Editing a minibinder against a DUF721 domain-containing protein

The target is a DUF721 domain-containing protein, with this sequence: MSRTNDKTLKEALEQMLKAYKLKNKYDETFAVSSWEEVVGKAVANRTKEIYISNKKLFVRIESSVVKNQLVIMRSQILQSLNEKAGAIVVEEIVFL

The starting minibinder has this sequence: PSASERLSAIGERARRNPGNLRILEESAFQVTAIVLREPISQEESRQAVRVLYRIAKAAGDGLLPLKGFFEKYADTFAEEIAEAEQ

Here is the predicted structure of the unmutated complex.
């Protein structure tokens, strides 16, 4: 009988991500989950939709004021999201 | 919440949505993120395998990487697979 430990499982999952080219999608998922931490609760509460596609962060924001703030802070937000992901997953913000 | 509690919640959401491949894929990535980014106990590792296996069974051919994972590592995780099938 084999016994699972976290090191064996970690290695197996890393191999799966590598073999099926899933690393990018995994990093994107983690970056999106960090949105509230990066932009704060007030902005996150006004974010109706958020996802990454082709290194573009798509966000739907209820408020014109909040959209303008995000445009001003764009470079800082992108840098923070990529730092959280540990990879370059976004290069641009697109407002839906 | 603990890793064990979060793994249980992920598994329950996937269990309640067995025909929704988007939820099943998201669930598999969430489990993977816990395993790869957090220190987890041996029991939490075993729990993660059980949750992933149940996701794989629900998804079938809909998540080929996860199906292939369990085909490749069947012997390695035989105990957890048997537990998940109960």
């Amino acid at each position: 009988m084999s016994r699972t430990n976290d090191k064996t499982l970690k290695e197996a999952l890393e191999q799966m991500l590598k073999a099926y080219k899933l690393k990018n999608k995994y990093d994107e998922t983690f970056a999106v989950s960090s949105w509230e931490e990066v932009v704060g609760k007030a902005v996150a509460n006004r974010t109706k939709e958020i996802y990454i596609s082709n290194k573009k962060l798509f966000v739907r924001i209820e408020s014109s004021v909040v959209k303008n703030q995000l445009v001003i802070m764009r470079s800082q937000i992108l840098q923070s999201l990529n730092e959280k992901a540990g990879a370059i997953v976004v290069e641009e913000i697109v407002f839906l | 919440p603990s890793a064990s509690e979060r793994l249980s919640a992920i598994g329950e959401r996937a269990r309640r949505n067995p025909g929704n491949l988007r939820i099943l894929e998201e669930s598999a990535f969430q489990v993977t993120a816990i395993v790869l980014r957090e220190p987890i106990s041996q029991e939490e590792s075993r729990q993660a395998v059980r949750v992933l296996y149940r996701i794989a069974k629900a998804a079938g051919d809909g998540l080929l990487p996860l199906k292939g994972f369990f085909e490749k590592y069947a012997d390695t995780f035989a105990e957890e697979i048997a537990e998940a099938e109960q």

Nothing here was measured at the bench: every structure and every effect on binding is a computed prediction.

The first design adds S45->D and L52->D to the starting binder, which serves as the reference, and is predicted to be the weaker of the two. Neither molecule settles convincingly on the target, so contacts cannot explain the difference. Both edits put negative charge into helix 3, and aspartate is generally poor both at forming helices and at replacing a hydrophobic leucine. The reference is unchanged.

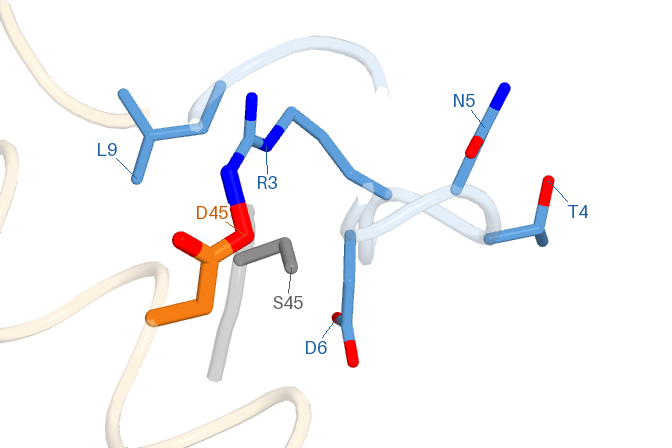
S45->D near target R3, T4, N5, D6 and L9, with the old side chain in gray, the new one in orange and target residues in blue. Dashes in these pictures mark polar contacts in a single prediction; a bond that most other predictions lack is treated as absent in the text.

The variant with R37->M in helix 2 and E79->Y in helix 4 shows essentially unchanged predicted binding. Two charged side chains give way to more hydrophobic ones, but the binder's placement remains uncertain, and neither edit is kept.

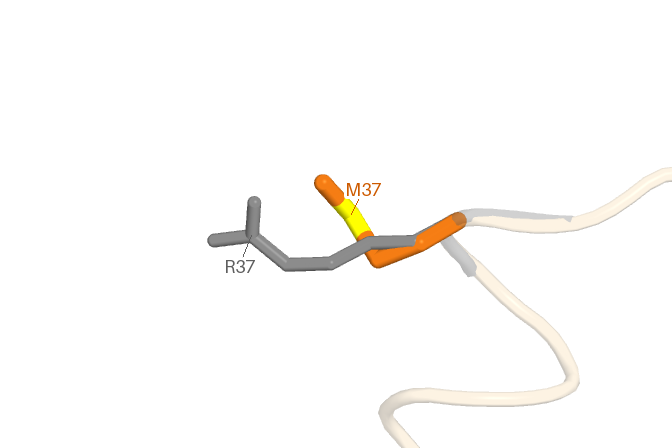
R37->M, with the old binder laid onto the new pose and no target residue close enough to draw.

The binder with I23->V and Q42->P is predicted to roughly match the reference. One edit trims a methylene group in helix 2, and the other removes a hydrogen-bonding side chain from helix 3. There is still no reliable complex to interpret, and the reference stays.

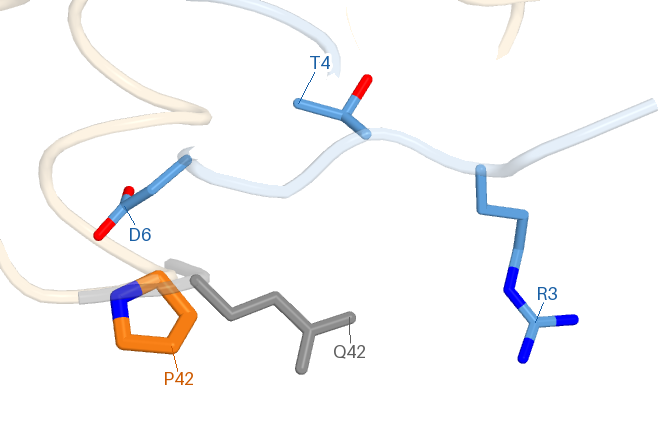
Q42->P near target R3, T4 and D6.

Versus the reference, the design with S45->Y and E79->Q is expected to be the weaker binder. It puts a bulky ring in helix 3 and removes a charge from helix 4, with no trustworthy pose to show which matters. Both designs that replace the small S45 have lost ground, though each has a second edit. These edits are dropped.

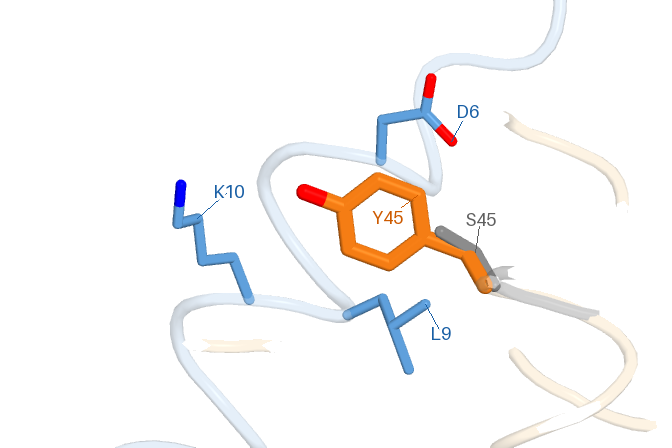
S45->Y near target D6, L9 and K10, with the old binder laid onto the new pose.

With L64->F and F69->P, both in helix 4, computed affinity is on par with the reference. Proline usually disrupts a helix, but a tie between two binders that cannot be placed reliably says little about what these positions tolerate. The starting binder remains the reference.

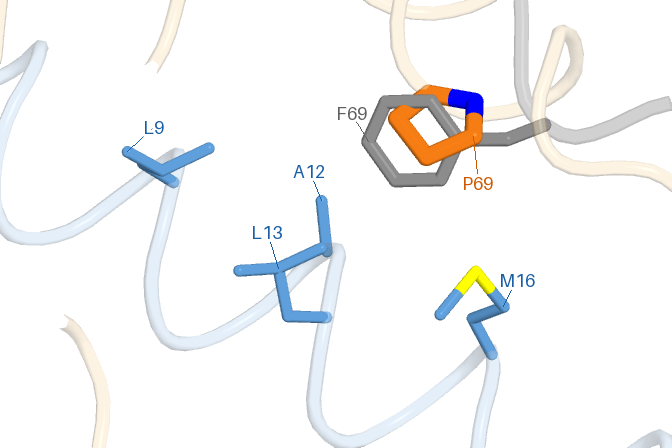
F69->P near target L9, A12, L13 and M16.

The next design carries A48->R in helix 3 and F77->K in helix 4, and it is predicted to hold the target more weakly. Two nonpolar residues become long, positively charged ones, which would be costly if buried. That is only a guess, since the docking is still unresolved. Both edits are set aside.

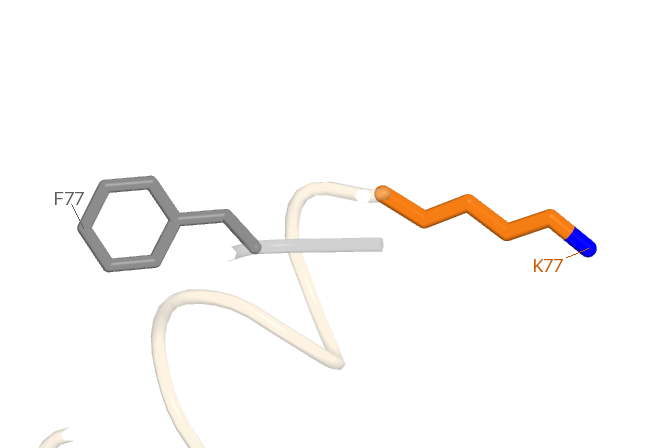
F77->K, with the old binder laid onto the new pose and no target residue within drawing range.

The variant with F29->I and E80->S shows about the same predicted binding as the reference. This time a contact can be read: the new I29 in helix 2 rests against target K25, while S80 in helix 4 finds no consistent partner. A lysine's hydrocarbon stem can offer a surface to an aliphatic side chain, but no overall gain follows, and the reference stays.

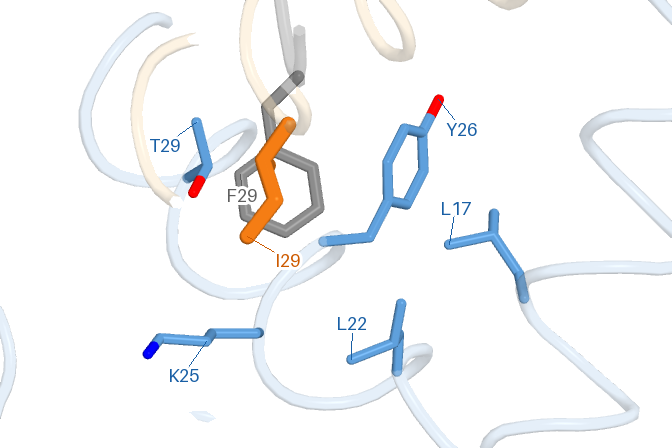
F29->I among target L17, L22, K25, Y26 and T29.

The binder with A33->S and I40->L is predicted to outbind the reference. Where the starting binder had no dependable pose, S33 in helix 2 now grazes target Y26 and F30, and L40, in the loop that follows, makes a backbone hydrogen bond to target D6. Any effect of the leucine side chain is presumably indirect, perhaps through the shape of the loop. The credit cannot be divided between the edits, and both go into the new reference.

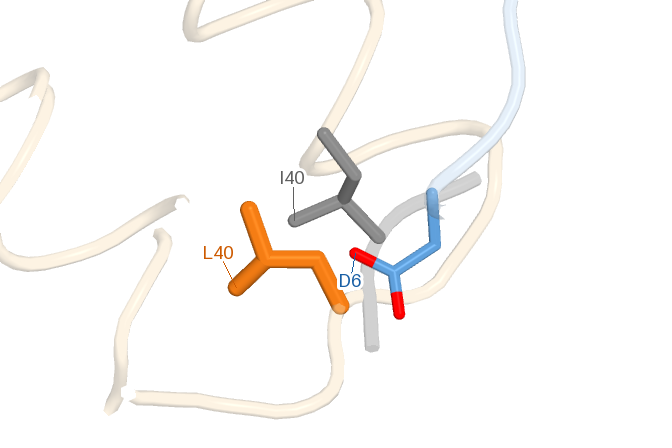
I40->L beside target D6.

Against this reference, the design with Q30->L and P39->R is expected to bind more weakly. Position 30 in helix 2 has no lasting target contact as either residue, and loop position 39 only brushes target D6 and K10 before and after. Binder S33 actually settles more closely against target Y26, so the contacts do not account for the decline. The pair is not kept.

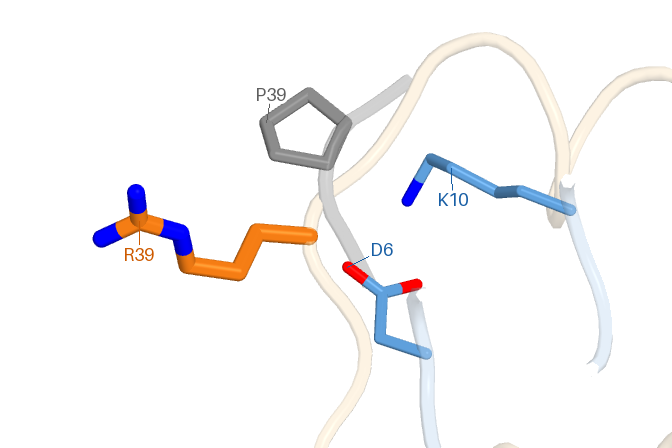
P39->R near target D6 and K10.

With F29->L and L40->I, computed affinity declines. L29 keeps the phenylalanine's contacts with target K25 and Y26 and adds T29. I40, however, only skims target D6 and lacks the backbone hydrogen bond. Other hydrogen bonds go too: those from the backbones of binder V35 and E38 to target K10, and from binder Q42 to the backbone of target T4. The losses cluster around the loop, suggesting that isoleucine, which branches close to the backbone, distorts it, although the edits are not tested apart. The reference stands.

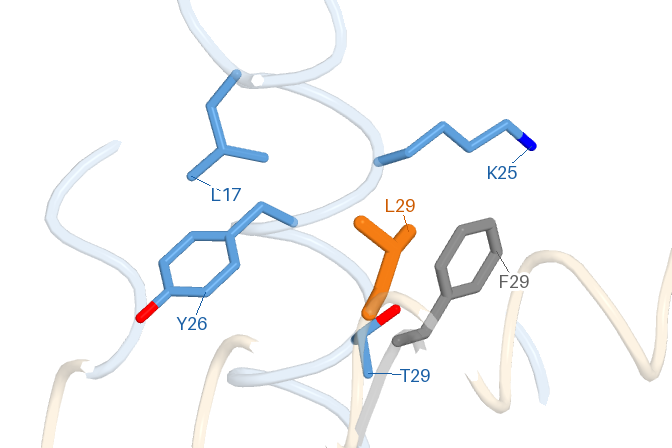
F29->L among target L17, K25, Y26 and T29.

The following design combines S33->A with A48->S and is the weaker binder in the prediction. A33 retains a faint contact with target Y26 but loses the one with F30, while position 48 in helix 3 stays at the fringe of target L9. Losing a hydroxyl at one site or gaining one near a leucine could be responsible, but such small contact changes do not decide it. S33 and A48 stay.

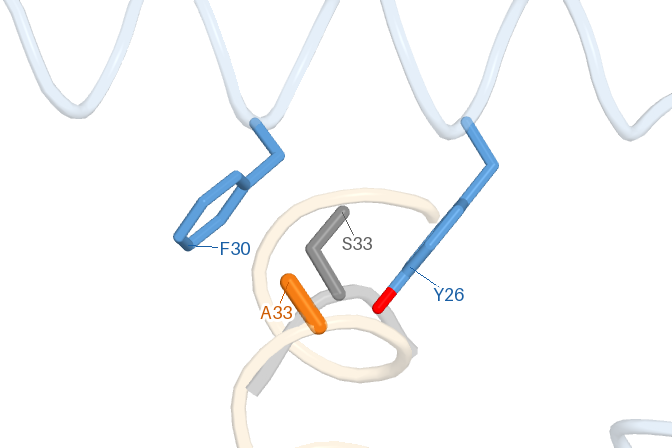
S33->A near target Y26 and F30.

The variant with F29->W and A48->G shows poorer predicted binding. W29 lies against target M16 and L17 instead of K25 and Y26, so the larger ring may not fit the original site. G48 loses the alanine's light touch on target L9, and glycine tends to loosen a helix. Binder F77 gains a contact with target T8, but the edits are not carried forward.

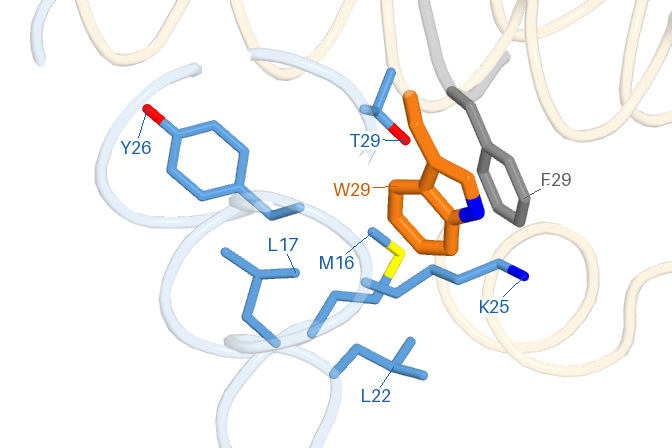
F29->W among target M16, L17, L22, K25, Y26 and T29.

The binder with V35->W and R37->L is predicted to fall far short of the reference. In the reference, V35 in helix 2 nestles against target L9, K10 and L13 and hydrogen-bonds to K10 through its backbone, while R37 lies against target F30. The variant can no longer be placed with confidence. Tryptophan plausibly overfills the valine's site, and leucine lacks arginine's reach and its attraction to aromatic rings. Either could contribute, and both are discarded.

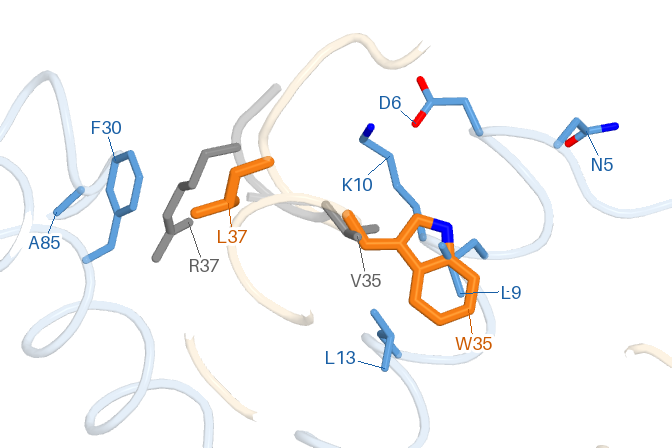
V35->W and R37->L, laid onto the earlier design's pose, with target N5, D6, L9, K10, L13, F30 and A85.

Versus the reference, the design with S33->D and E80->L is expected to be the weaker binder, and it too lacks a dependable pose. In the reference, E80 hydrogen-bonds to target S2 and T4 and rests on T4, and a leucine side chain cannot make those bonds. Aspartate would also bring a charge to where S33 borders target Y26 and F30. The two possible costs cannot be separated, and the reference holds.

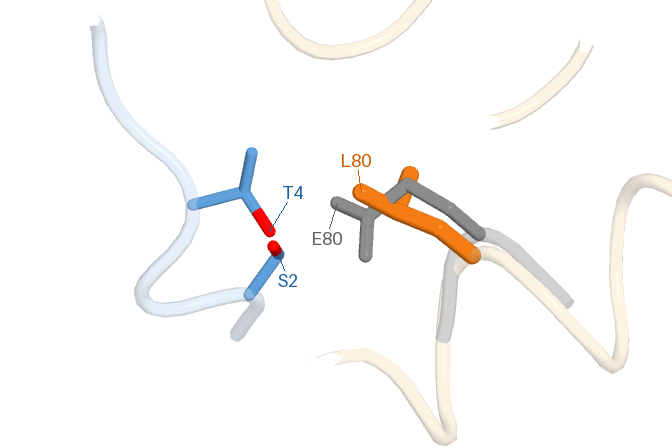
E80->L, laid onto the earlier design's pose, near target S2 and T4.

With F29->L and Q30->L together, computed affinity improves greatly. L29 again adds target T29 to its contacts with K25 and Y26, and L30 also lies against T29, whereas Q30 had no regular partner. Binder S33 closes onto target Y26, and binder Q42 gains a hydrogen bond to the backbone of target S2. Each edit appeared earlier in a losing pair, and L30 did not engage the target when its neighbor was F29. Perhaps the smaller L29 lets helix 2 seat so that both leucines reach the threonine. This design becomes the reference.

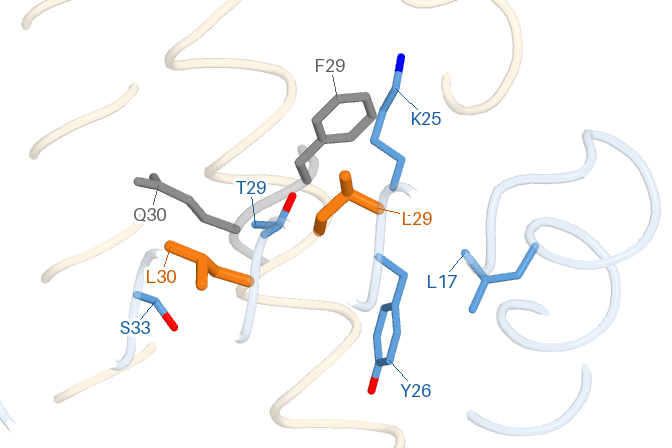
F29->L and Q30->L among target L17, K25, Y26, T29 and S33.

A design built from it with L29->F and F77->Y is predicted to be much weaker. F29 meets target L17 instead of K25, Y26 and T29. In helix 4, F77 had covered target T4, L9 and A12, but Y77 keeps only T4, possibly because its hydroxyl suits the nonpolar patch poorly. Binder T32 also loses its packing on target L17, and binder E80 its packing on T4. The damage spans both helices and cannot be pinned on one edit. L29 and F77 stay.

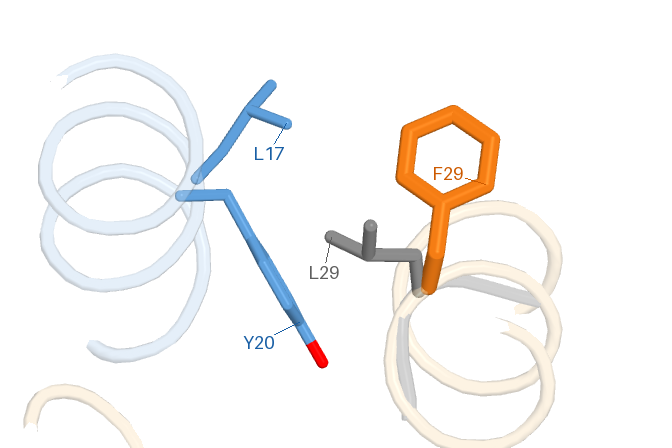
L29->F near target L17 and Y20, with the old binder laid onto the new pose.

The variant with P39->R and Y73->N shows better predicted binding. R39 remains at the edge of target D6 and K10, as the proline was. In helix 4, Y73 had packed against target A12 and hydrogen-bonded to Q15, whereas the shorter N73 merely brushes A12. The contacts therefore do not explain the gain, and P39->R has also appeared in a losing pair, so neither edit can take the credit alone. Both are kept.

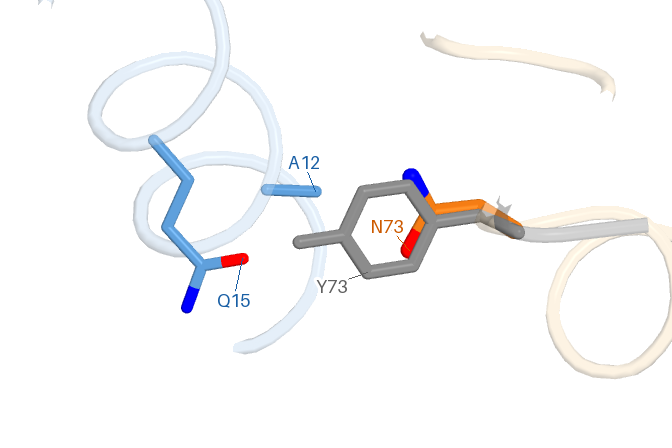
Y73->N near target A12 and Q15.

That design is the best overall. It carries F29->L, Q30->L, A33->S, P39->R, I40->L and Y73->N, has a confidently modelled interface, and is predicted to bind far better than the start. Its sequence is: PSASERLSAIGERARRNPGNLRILEESALLVTSIVLRERLSQEESRQAVRVLYRIAKAAGDGLLPLKGFFEKNADTFAEEIAEAEQ

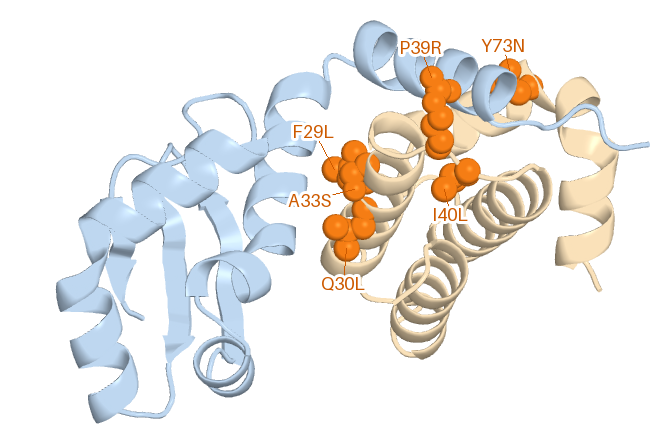
The whole final complex, with the target in pale blue, the binder in pale orange and the side chains that differ from the start as orange spheres.

The predictions favor a binder that covers the target's nonpolar helical surface with well-fitted side chains. In helix 2, that means leucines at 29 and 30, which between them meet target K25, Y26 and T29, a small serine at 33 against Y26, and a compact valine at 35 against L9, K10 and L13. Binder T32, L36, V49, L52, P65, F69 and F77 extend the packing across target residues including L9, A12, L13, M16 and L17, with a plain phenyl ring favored at 77.

Around this core, the modelled interface relies on polar contacts. The backbones of binder V35 and E38 bond to target K10, and that of L40 to D6. Binder Q42, S45, R46, E79 and E80 supply hydrogen bonds along the target's N-terminal stretch from M1 to D6. Binder R37 bonds to target Y26 and lies against F30, binder K72 bonds to Q15, and binder R22 and E25 form salt bridges with target E49 and K25, respectively. Many of these positions were never edited, so their roles rest on the modelled structure alone.

Since every edit came with a partner, the warnings are tentative. The predictions lean against aromatic rings at 29, tryptophan at 35, leucine at 37 or 80, aspartate at 33, isoleucine at 40, tyrosine or lysine at 77, and the replacements tried for S45, A48 and L52. On the whole, they favor moderately sized hydrophobic side chains and an intact hydrogen-bonding loop over added bulk.